Scientist: The target is a Cthe-2314-like HEPN domain-containing protein from Pseudomonadota, possibly just one domain of it. We start from a 63-residue minibinder.

Target: MRKPAPGRPALPIHPDFDALAAVAARGSSERRLAFMNLIGDLNLVWSNNESLFIYVLMLLLRTDEKAAAIVFSTLNTTRARLDLVQRLAKVAVADKRVRGELSEIVDRFSAATRLRNDLSHATFVLDGNGEITHTQHMKVEESRGNLRFGVRRAVDDARLEEIAQTIRDLYVLNRRIWDLMPRLEEAASISGK

Starting binder: KKLHEIFKILFDAFDELKAEGLSNEETKKILLKLLEENGGTSPFAYEMFDNMFTMEVLAYDSQ

Predicted structure:
């Protein structure tokens, strides 16, 4: 028979074991959870790095945070924002070493942005057990009326490590951006005439 | 003080406090006081502090 629960009301007694089992089953999909966590972390550290370019714009434009934020948000893409930063550096930063360091930072952030965008625009392929096996991009190519799907890439350990390494690179890049700011301000403050 | 000058101080302090074994909570309280003592009291300064602290904790914990 059933085991009584002494001292408890007869009312709603048990946890929702079906919900708990569903959570546990999701936990057993280790590759999917690892992949989703890496995507989440990538977006987090990427977003916090992109936000620092508002302060970079403040320095290059010699303006306040409100104006820099308006300029930043008016541009619709990260590429446009970074292109503006590089253009402003060419006219505002005479020191070639400081300008070169900024350009390298922008190039490294652009590479991370491409990885983040590839993941954000992918469709995900699951197997019958709910594990992620591939990402896939749709590319439409019309030849004889046929449509083609884009390249499938496996979600293997090497790919997870590529994402993890990009996240670590973004941690380092965040410090590099902050370290550059005093030199960037000093170099940008040169008044021509 | 300019904001980036304040944040250089905060980065150095973060490294020292974590090396001394302080928790993230203890470290945040000290760094926040240091930010305010150096004049970083604007809404923008606090937003940049939250950005900085989040990234440093994630980087430290990932090692």
């Amino acid at each position: 028979m059933r085991k009584p629960a002494p001292g408890r009301p007869a009312l709603p007694i048990h946890p929702d074991f079906d919900a708990l089992a569903a959570v546990a089953a999701r936990g057993s999909s280790e590759r999917r959870l690892a992949f989703m966590n890496l995507i989440g972390d990538l977006n987090l550290v990427w977003s916090n790095n992109e936000s620092l370019f508002i302060y970079v714009l403040m320095l290059l434009l010699r303006t306040d945070e409100k104006a820099a934020a308006i300029v930043f948000s008016t541009l619709n893409t990260t590429r446009a924002r970074l292109d503006l930063v590089q253009r402003l550096a060419k006219v505002a930063v005479a020191d070639k070493r400081v300008r070169g360091e900024l350009s390298e930072i922008v190039d490294r952030f652009s590479a991370a942005t491409r990885l983040r965008n590839d993941l954000s625009h992918a469709t995900f392929v699951l197997d019958g057990n709910g594990e992620i096996t591939h990402t896939q991009h749709m590319k439409v190519e019309e030849s004889r009326g046929n449509l083609r799907f884009g390249v499938r890439r496996a979600v293997d350990d090497a790919r997870l490590e590529e994402i993890a390494q990009t996240i670590r690179d973004l941690y380092v890049l965040n410090r590099r951006i902050w370290d550059l700011m005093p030199r960037l301000e000093e170099a940008a403050s040169i008044s021509g005439k | 003080k300019k904001l980036h000058e304040i944040f250089k101080i905060l980065f150095d302090a973060f490294d020292e406090l974590k090396a001394e074994g302080l928790s993230n909570e203890e470290t945040k309280k000290i760094l926040l006081k240091l930010l305010e003592e150096n004049g970083g009291t604007s809404p923008f300064a606090y937003e940049m502090f939250d950005n900085m602290f989040t990234m440093e904790v994630l980087a430290y914990d990932s090692q």

What is the site like?

Colleague: It is a helical surface, with aromatic Y55, Y171 and W178 alongside charged E65, R175 and E185. The binder faces it with helices 1 and 3. All structures and outcomes here are computed predictions, plausible but unconfirmed by experiment.

Scientist: What does the substitution F7L do in helix 1?

Colleague: Predicted affinity is essentially unchanged, so the start remains the working design. Leucine rests against target W178 as phenylalanine does, suggesting that this contact needs no aromatic ring.

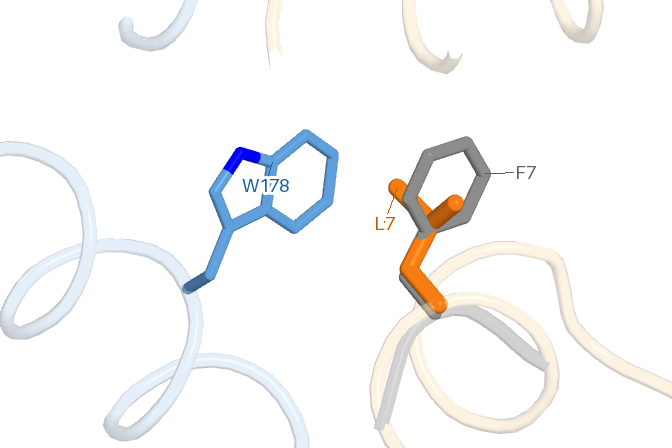
F7L beside target W178, with the old side chain gray, the new one orange and target residues blue. Here and below, any dashes link polar atoms that lie close in one sampled model; the text counts only contacts that most of the models share.

Scientist: And L58W with A59V, in helix 3?

Colleague: The pair underperforms in silico and is dropped. Binder L58 touches target L44 and Y171; tryptophan leaves Y171 for D41, V45 and I167, hydrogen-bonding to D41. Valine, like alanine, meets Y171. The added contacts don't explain the decline.

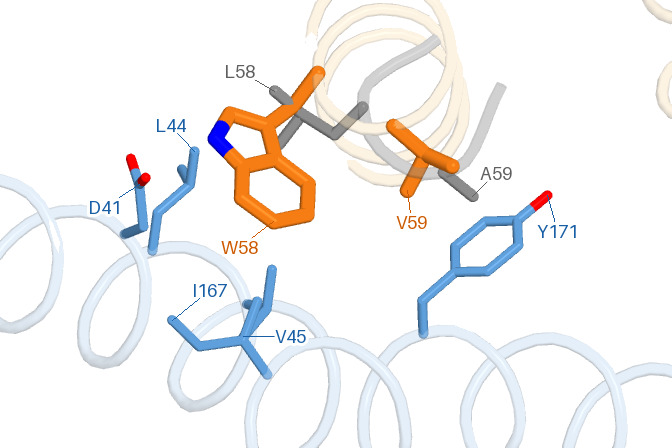
L58W and A59V with target D41, L44, V45, I167 and Y171.

Scientist: What about E56Y and S62M, on the same helix?

Colleague: That variant is predicted to bind more weakly. Methionine makes fuller contact with target Y171 than serine, but tyrosine replaces glutamate's salt bridge to target R175 with a hydrogen bond. Binder D15 loses its bridge too, so leaving the arginine without acidic partners may be the cost.

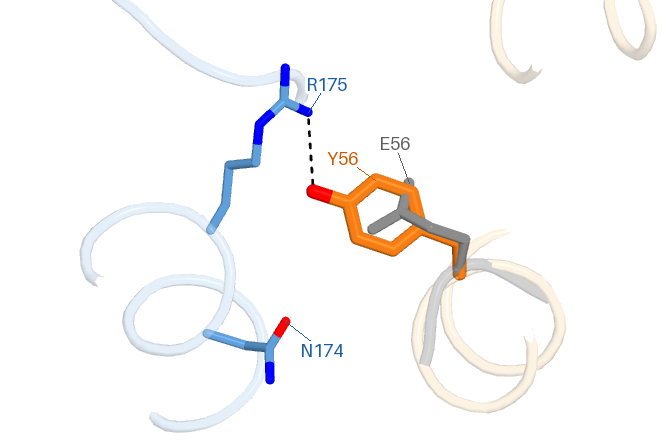
E56Y near target N174 and R175, with the old binder overlaid on the new pose.

Scientist: Suppose we combine K2S, near the N-terminus, with F44R in helix 3?

Colleague: Predicted affinity is lower. Serine gives up lysine's salt bridge to target E185. Arginine forms one with target E65, but loses phenylalanine's packing against target Y55 and M58. The new charge pair apparently cannot cover the losses.

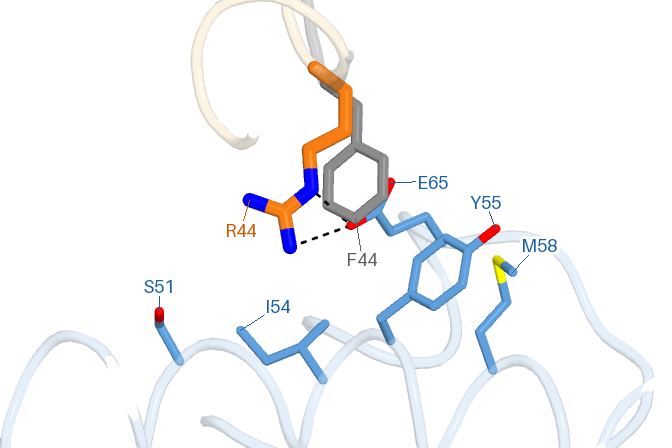
F44R among target S51, I54, Y55, M58 and E65.

Scientist: How does K8Q fare in helix 1?

Colleague: It performs comparably in silico and isn't adopted. Neither lysine nor glutamine holds a stable contact with the target here, which may be why the charge matters little.

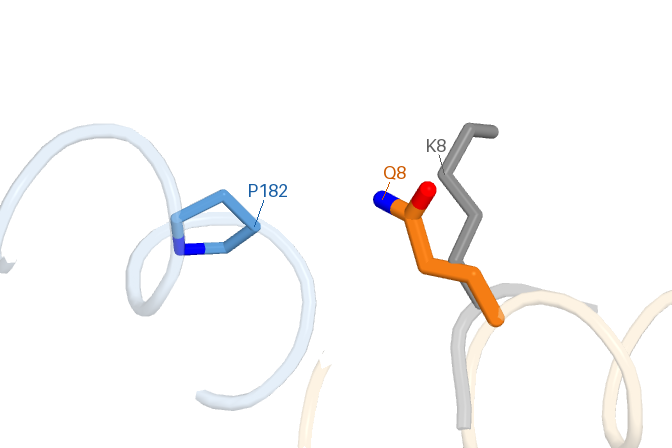
K8Q and target P182.

Scientist: And F44W together with N51Q, both in helix 3?

Colleague: Predicted affinity holds level, so the working design stays. Tryptophan keeps contact with target E65 but not Y55 or M58. The longer glutamine hydrogen-bonds to target S51 instead of the backbone of target N48. Binder H4 gains contacts, which might offset the lost packing.

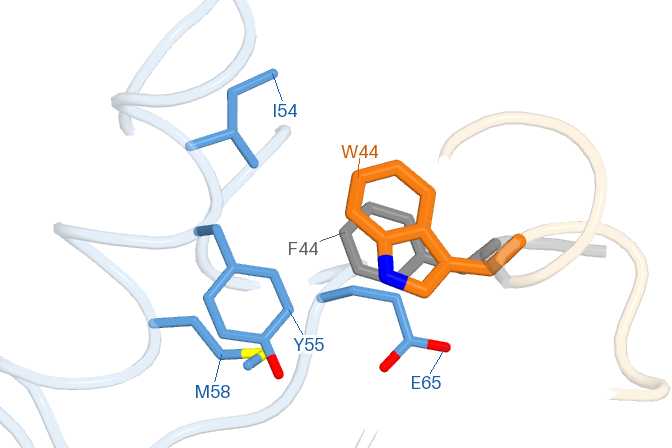
F44W with target I54, Y55, M58 and E65.

Scientist: What happens with L3F, in helix 1, plus N51A?

Colleague: The binder is predicted to bind more weakly. Phenylalanine retains leucine's packing on target Y55 and adds a backbone hydrogen bond. Alanine, though, cannot hydrogen-bond through its side chain and hardly reaches target N48. That is a plausible cause, though the pair isn't separated.

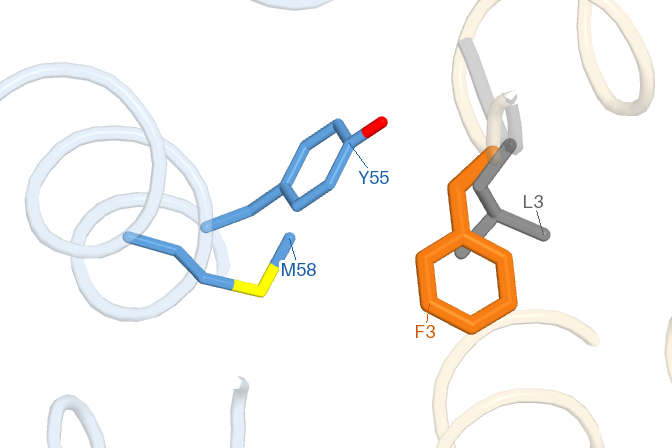
L3F beside target Y55 and M58.

Scientist: What about F14I, further along helix 1?

Colleague: It underperforms in silico. Both side chains only graze target R175, so the contacts offer no explanation. The ring might support the binder's own fold.

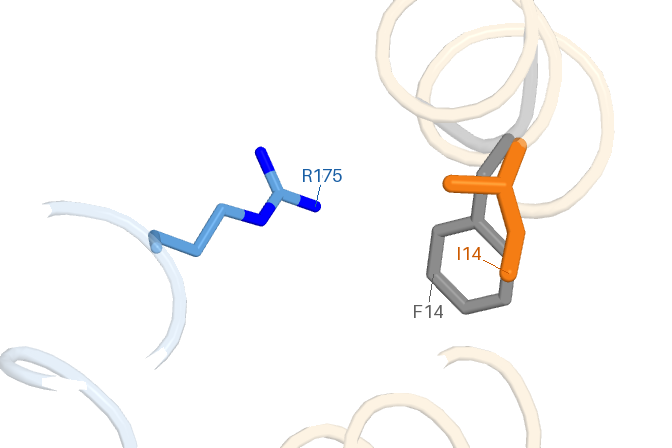
F14I and target R175.

Scientist: And F11L in helix 1 with M55Y in helix 3?

Colleague: Predicted affinity is far lower, and the complex has no reliable arrangement. In the working design, F11 lies against target R175 and W178, while binder M55 nestles among target V45, N48, Y171 and N174. A rigid tyrosine might not fit where flexible methionine does, but this trial can't assign blame.

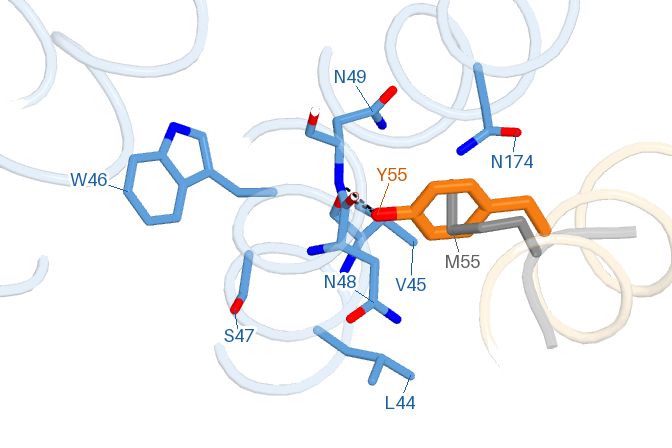
M55Y with target L44, V45, W46, S47, N48, N49 and N174.

Scientist: How do L3T and F7Y do together?

Colleague: They underperform in silico. The new side chains still meet target Y55 and W178 respectively, but binder K2 loses its salt bridge and H4 its packing on Y55. More polar groups may sit less well on these aromatic surfaces.

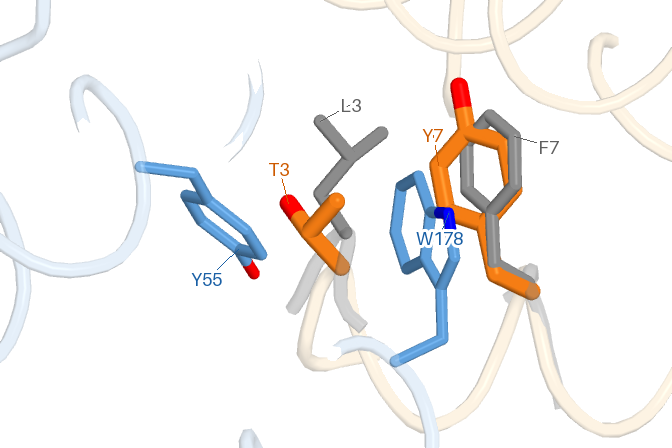
L3T and F7Y with target Y55 and W178.

Scientist: What about F7I with A59H?

Colleague: This variant is predicted to bind more tightly and becomes the working design. Isoleucine takes over the contact with target W178, which binder H4 now touches too. Histidine offers target Y171 a ring in place of alanine's methyl group. Either substitution could be responsible.

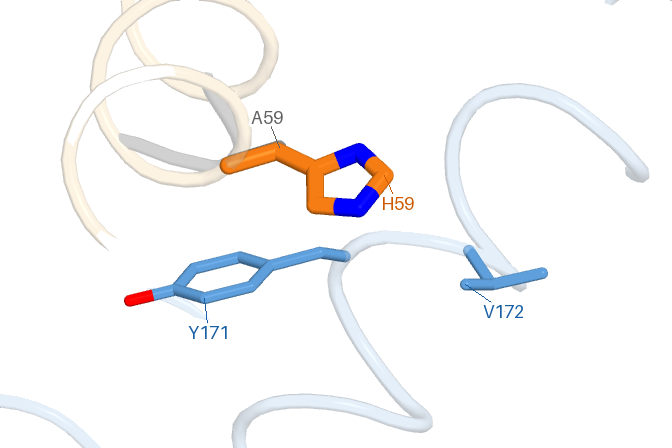
A59H beside target Y171 and V172.

Scientist: From there, what do E56R and L58P do?

Colleague: Predicted affinity is lower, so neither is kept. The pose shifts, and arginine puts a positive charge beside target R175, which loses its bridges to binder positions 15 and 56. Proline still touches target Y171 but tends to disrupt helices. Both could contribute.

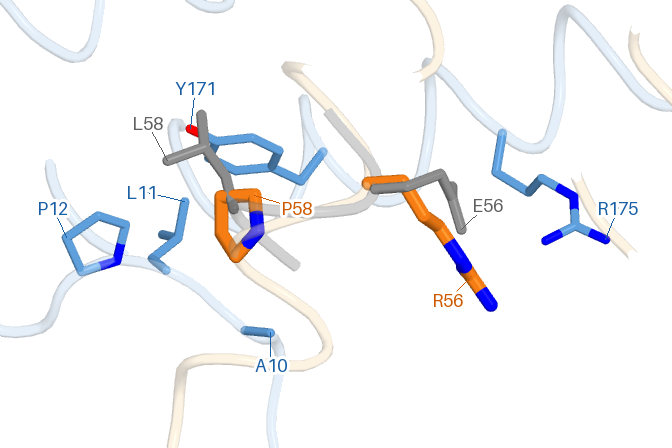
L58P and E56R with target A10, L11, P12, Y171 and R175, the old binder overlaid on the new pose.

Scientist: And F11L by itself?

Colleague: It outperforms the working design in silico and is carried forward. Leucine keeps phenylalanine's contacts with target R175 and W178, and binder M48 now reaches target Y55. Perhaps the smaller side chain lets the helices settle closer. This points to M55Y in the earlier pairing, although the background differs.

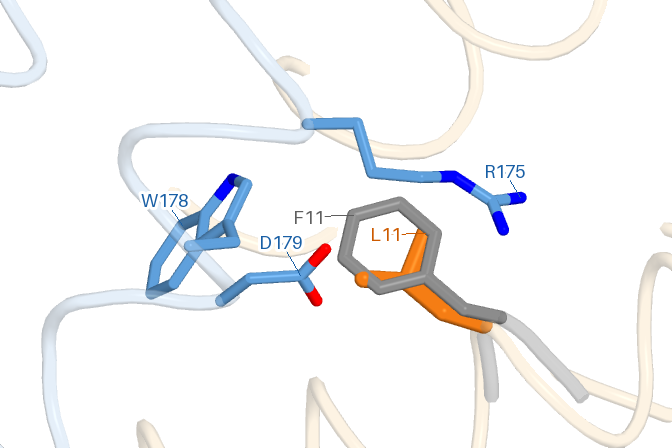
F11L with target R175, W178 and D179.

Scientist: What does M52S do in helix 3?

Colleague: It is predicted to bind more weakly and is set aside. Both residues touch target W178, but small, polar serine presumably covers less of the ring.

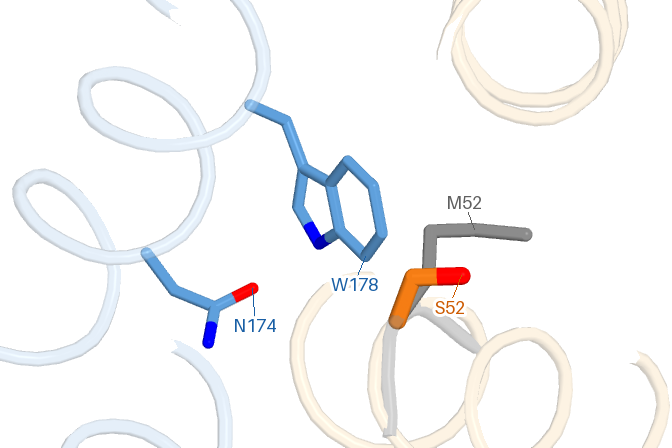
M52S near target N174 and W178.

Scientist: How about H4N with L58F?

Colleague: Predicted affinity is much lower. Asparagine preserves histidine's hydrogen bonds to target Y55 and E185, but no longer packs against W178 or E185. Phenylalanine leaves target Y171 for D41, V45 and I167, as tryptophan did. Losing the histidine ring, adding bulk at binder position 58, or both may be costly.

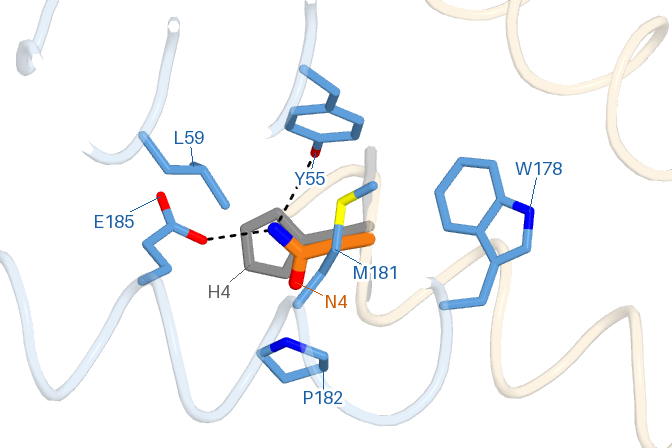
H4N among target Y55, L59, W178, M181, P182 and E185.

Scientist: And D15W in helix 1, with F44Y?

Colleague: That pair underperforms heavily in silico. Tyrosine retains phenylalanine's contacts with target Y55, M58 and E65, but tryptophan finds no lasting partner. Target R175 loses its bridges to binder positions 15 and 56, gaining one to binder D12. I suspect that disrupted network, without excluding the added hydroxyl.

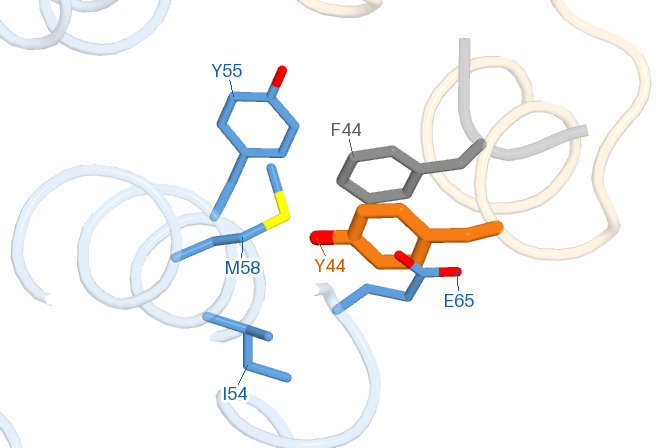
F44Y with target I54, Y55, M58 and E65.

Scientist: What if K8Q is paired with L22E, in a binder loop?

Colleague: Predicted affinity is higher, and both enter the working design. Here lysine touches target D179, whereas glutamine hydrogen-bonds to the backbone of target W178. Binder position 22 stays off the target with either side chain. K8Q alone was neutral in the starting design, so the gain could reflect its new surroundings or an indirect effect of L22E.

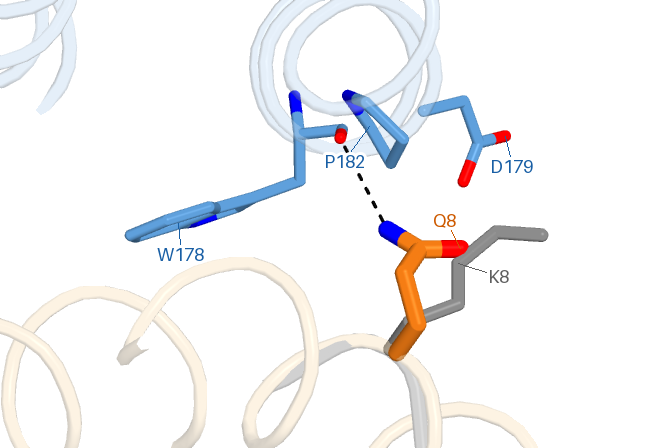
K8Q with target W178, D179 and P182.

Scientist: What about K2T?

Colleague: Predicted affinity barely moves, and lysine stays. Threonine only brushes target E185, so the lost salt bridge seems dispensable, perhaps because binder H4 also engages that glutamate.

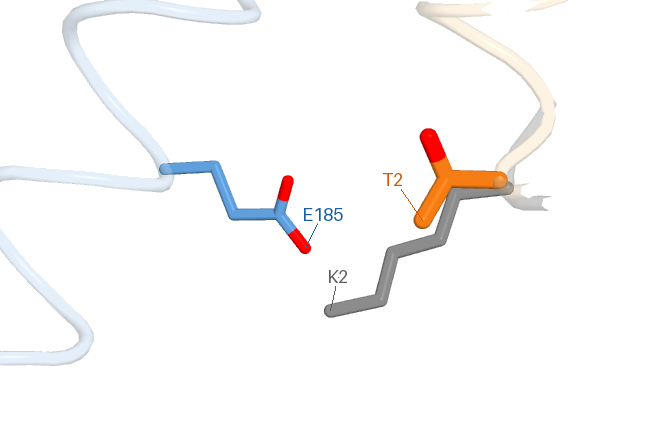
K2T and target E185.

Scientist: Which design comes out best overall?

Colleague: The one carrying F7I, K8Q, F11L, L22E and A59H. It is predicted to bind far more tightly than the start, with a confidently modelled interface.

Its sequence: KKLHEIIQILLDAFDELKAEGESNEETKKILLKLLEENGGTSPFAYEMFDNMFTMEVLHYDSQ

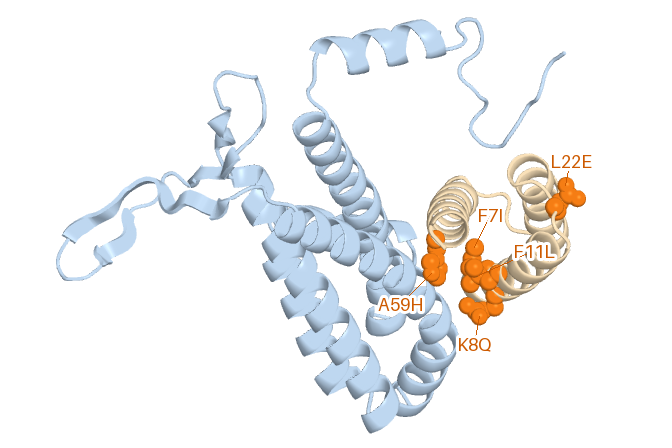
The whole final complex, with the target pale blue, the binder pale orange and side chains that differ from the start as orange spheres.

Scientist: So what does this target want from a binder?

Colleague: The predictions favor nonpolar cover for its aromatic residues. Binder I7, L11, M48 and M52 surround target W178, while binder L3 and F44 meet target Y55. Target Y171 takes binder M55, L58 and H59.

Among polar contacts, they favor acids at binder positions 15 and 56 for target R175, histidine at 4 spanning target Y55 and E185, and an amide at 51 near target N48 and S51. Binder Q8 adds a hydrogen bond to the target backbone, while K2's charge looks optional.

They disfavor serine at binder position 52 and isoleucine at 14. On less certain evidence from paired substitutions, they also argue against removing either acid, placing tyrosine at 55, or putting proline or a large aromatic at 58.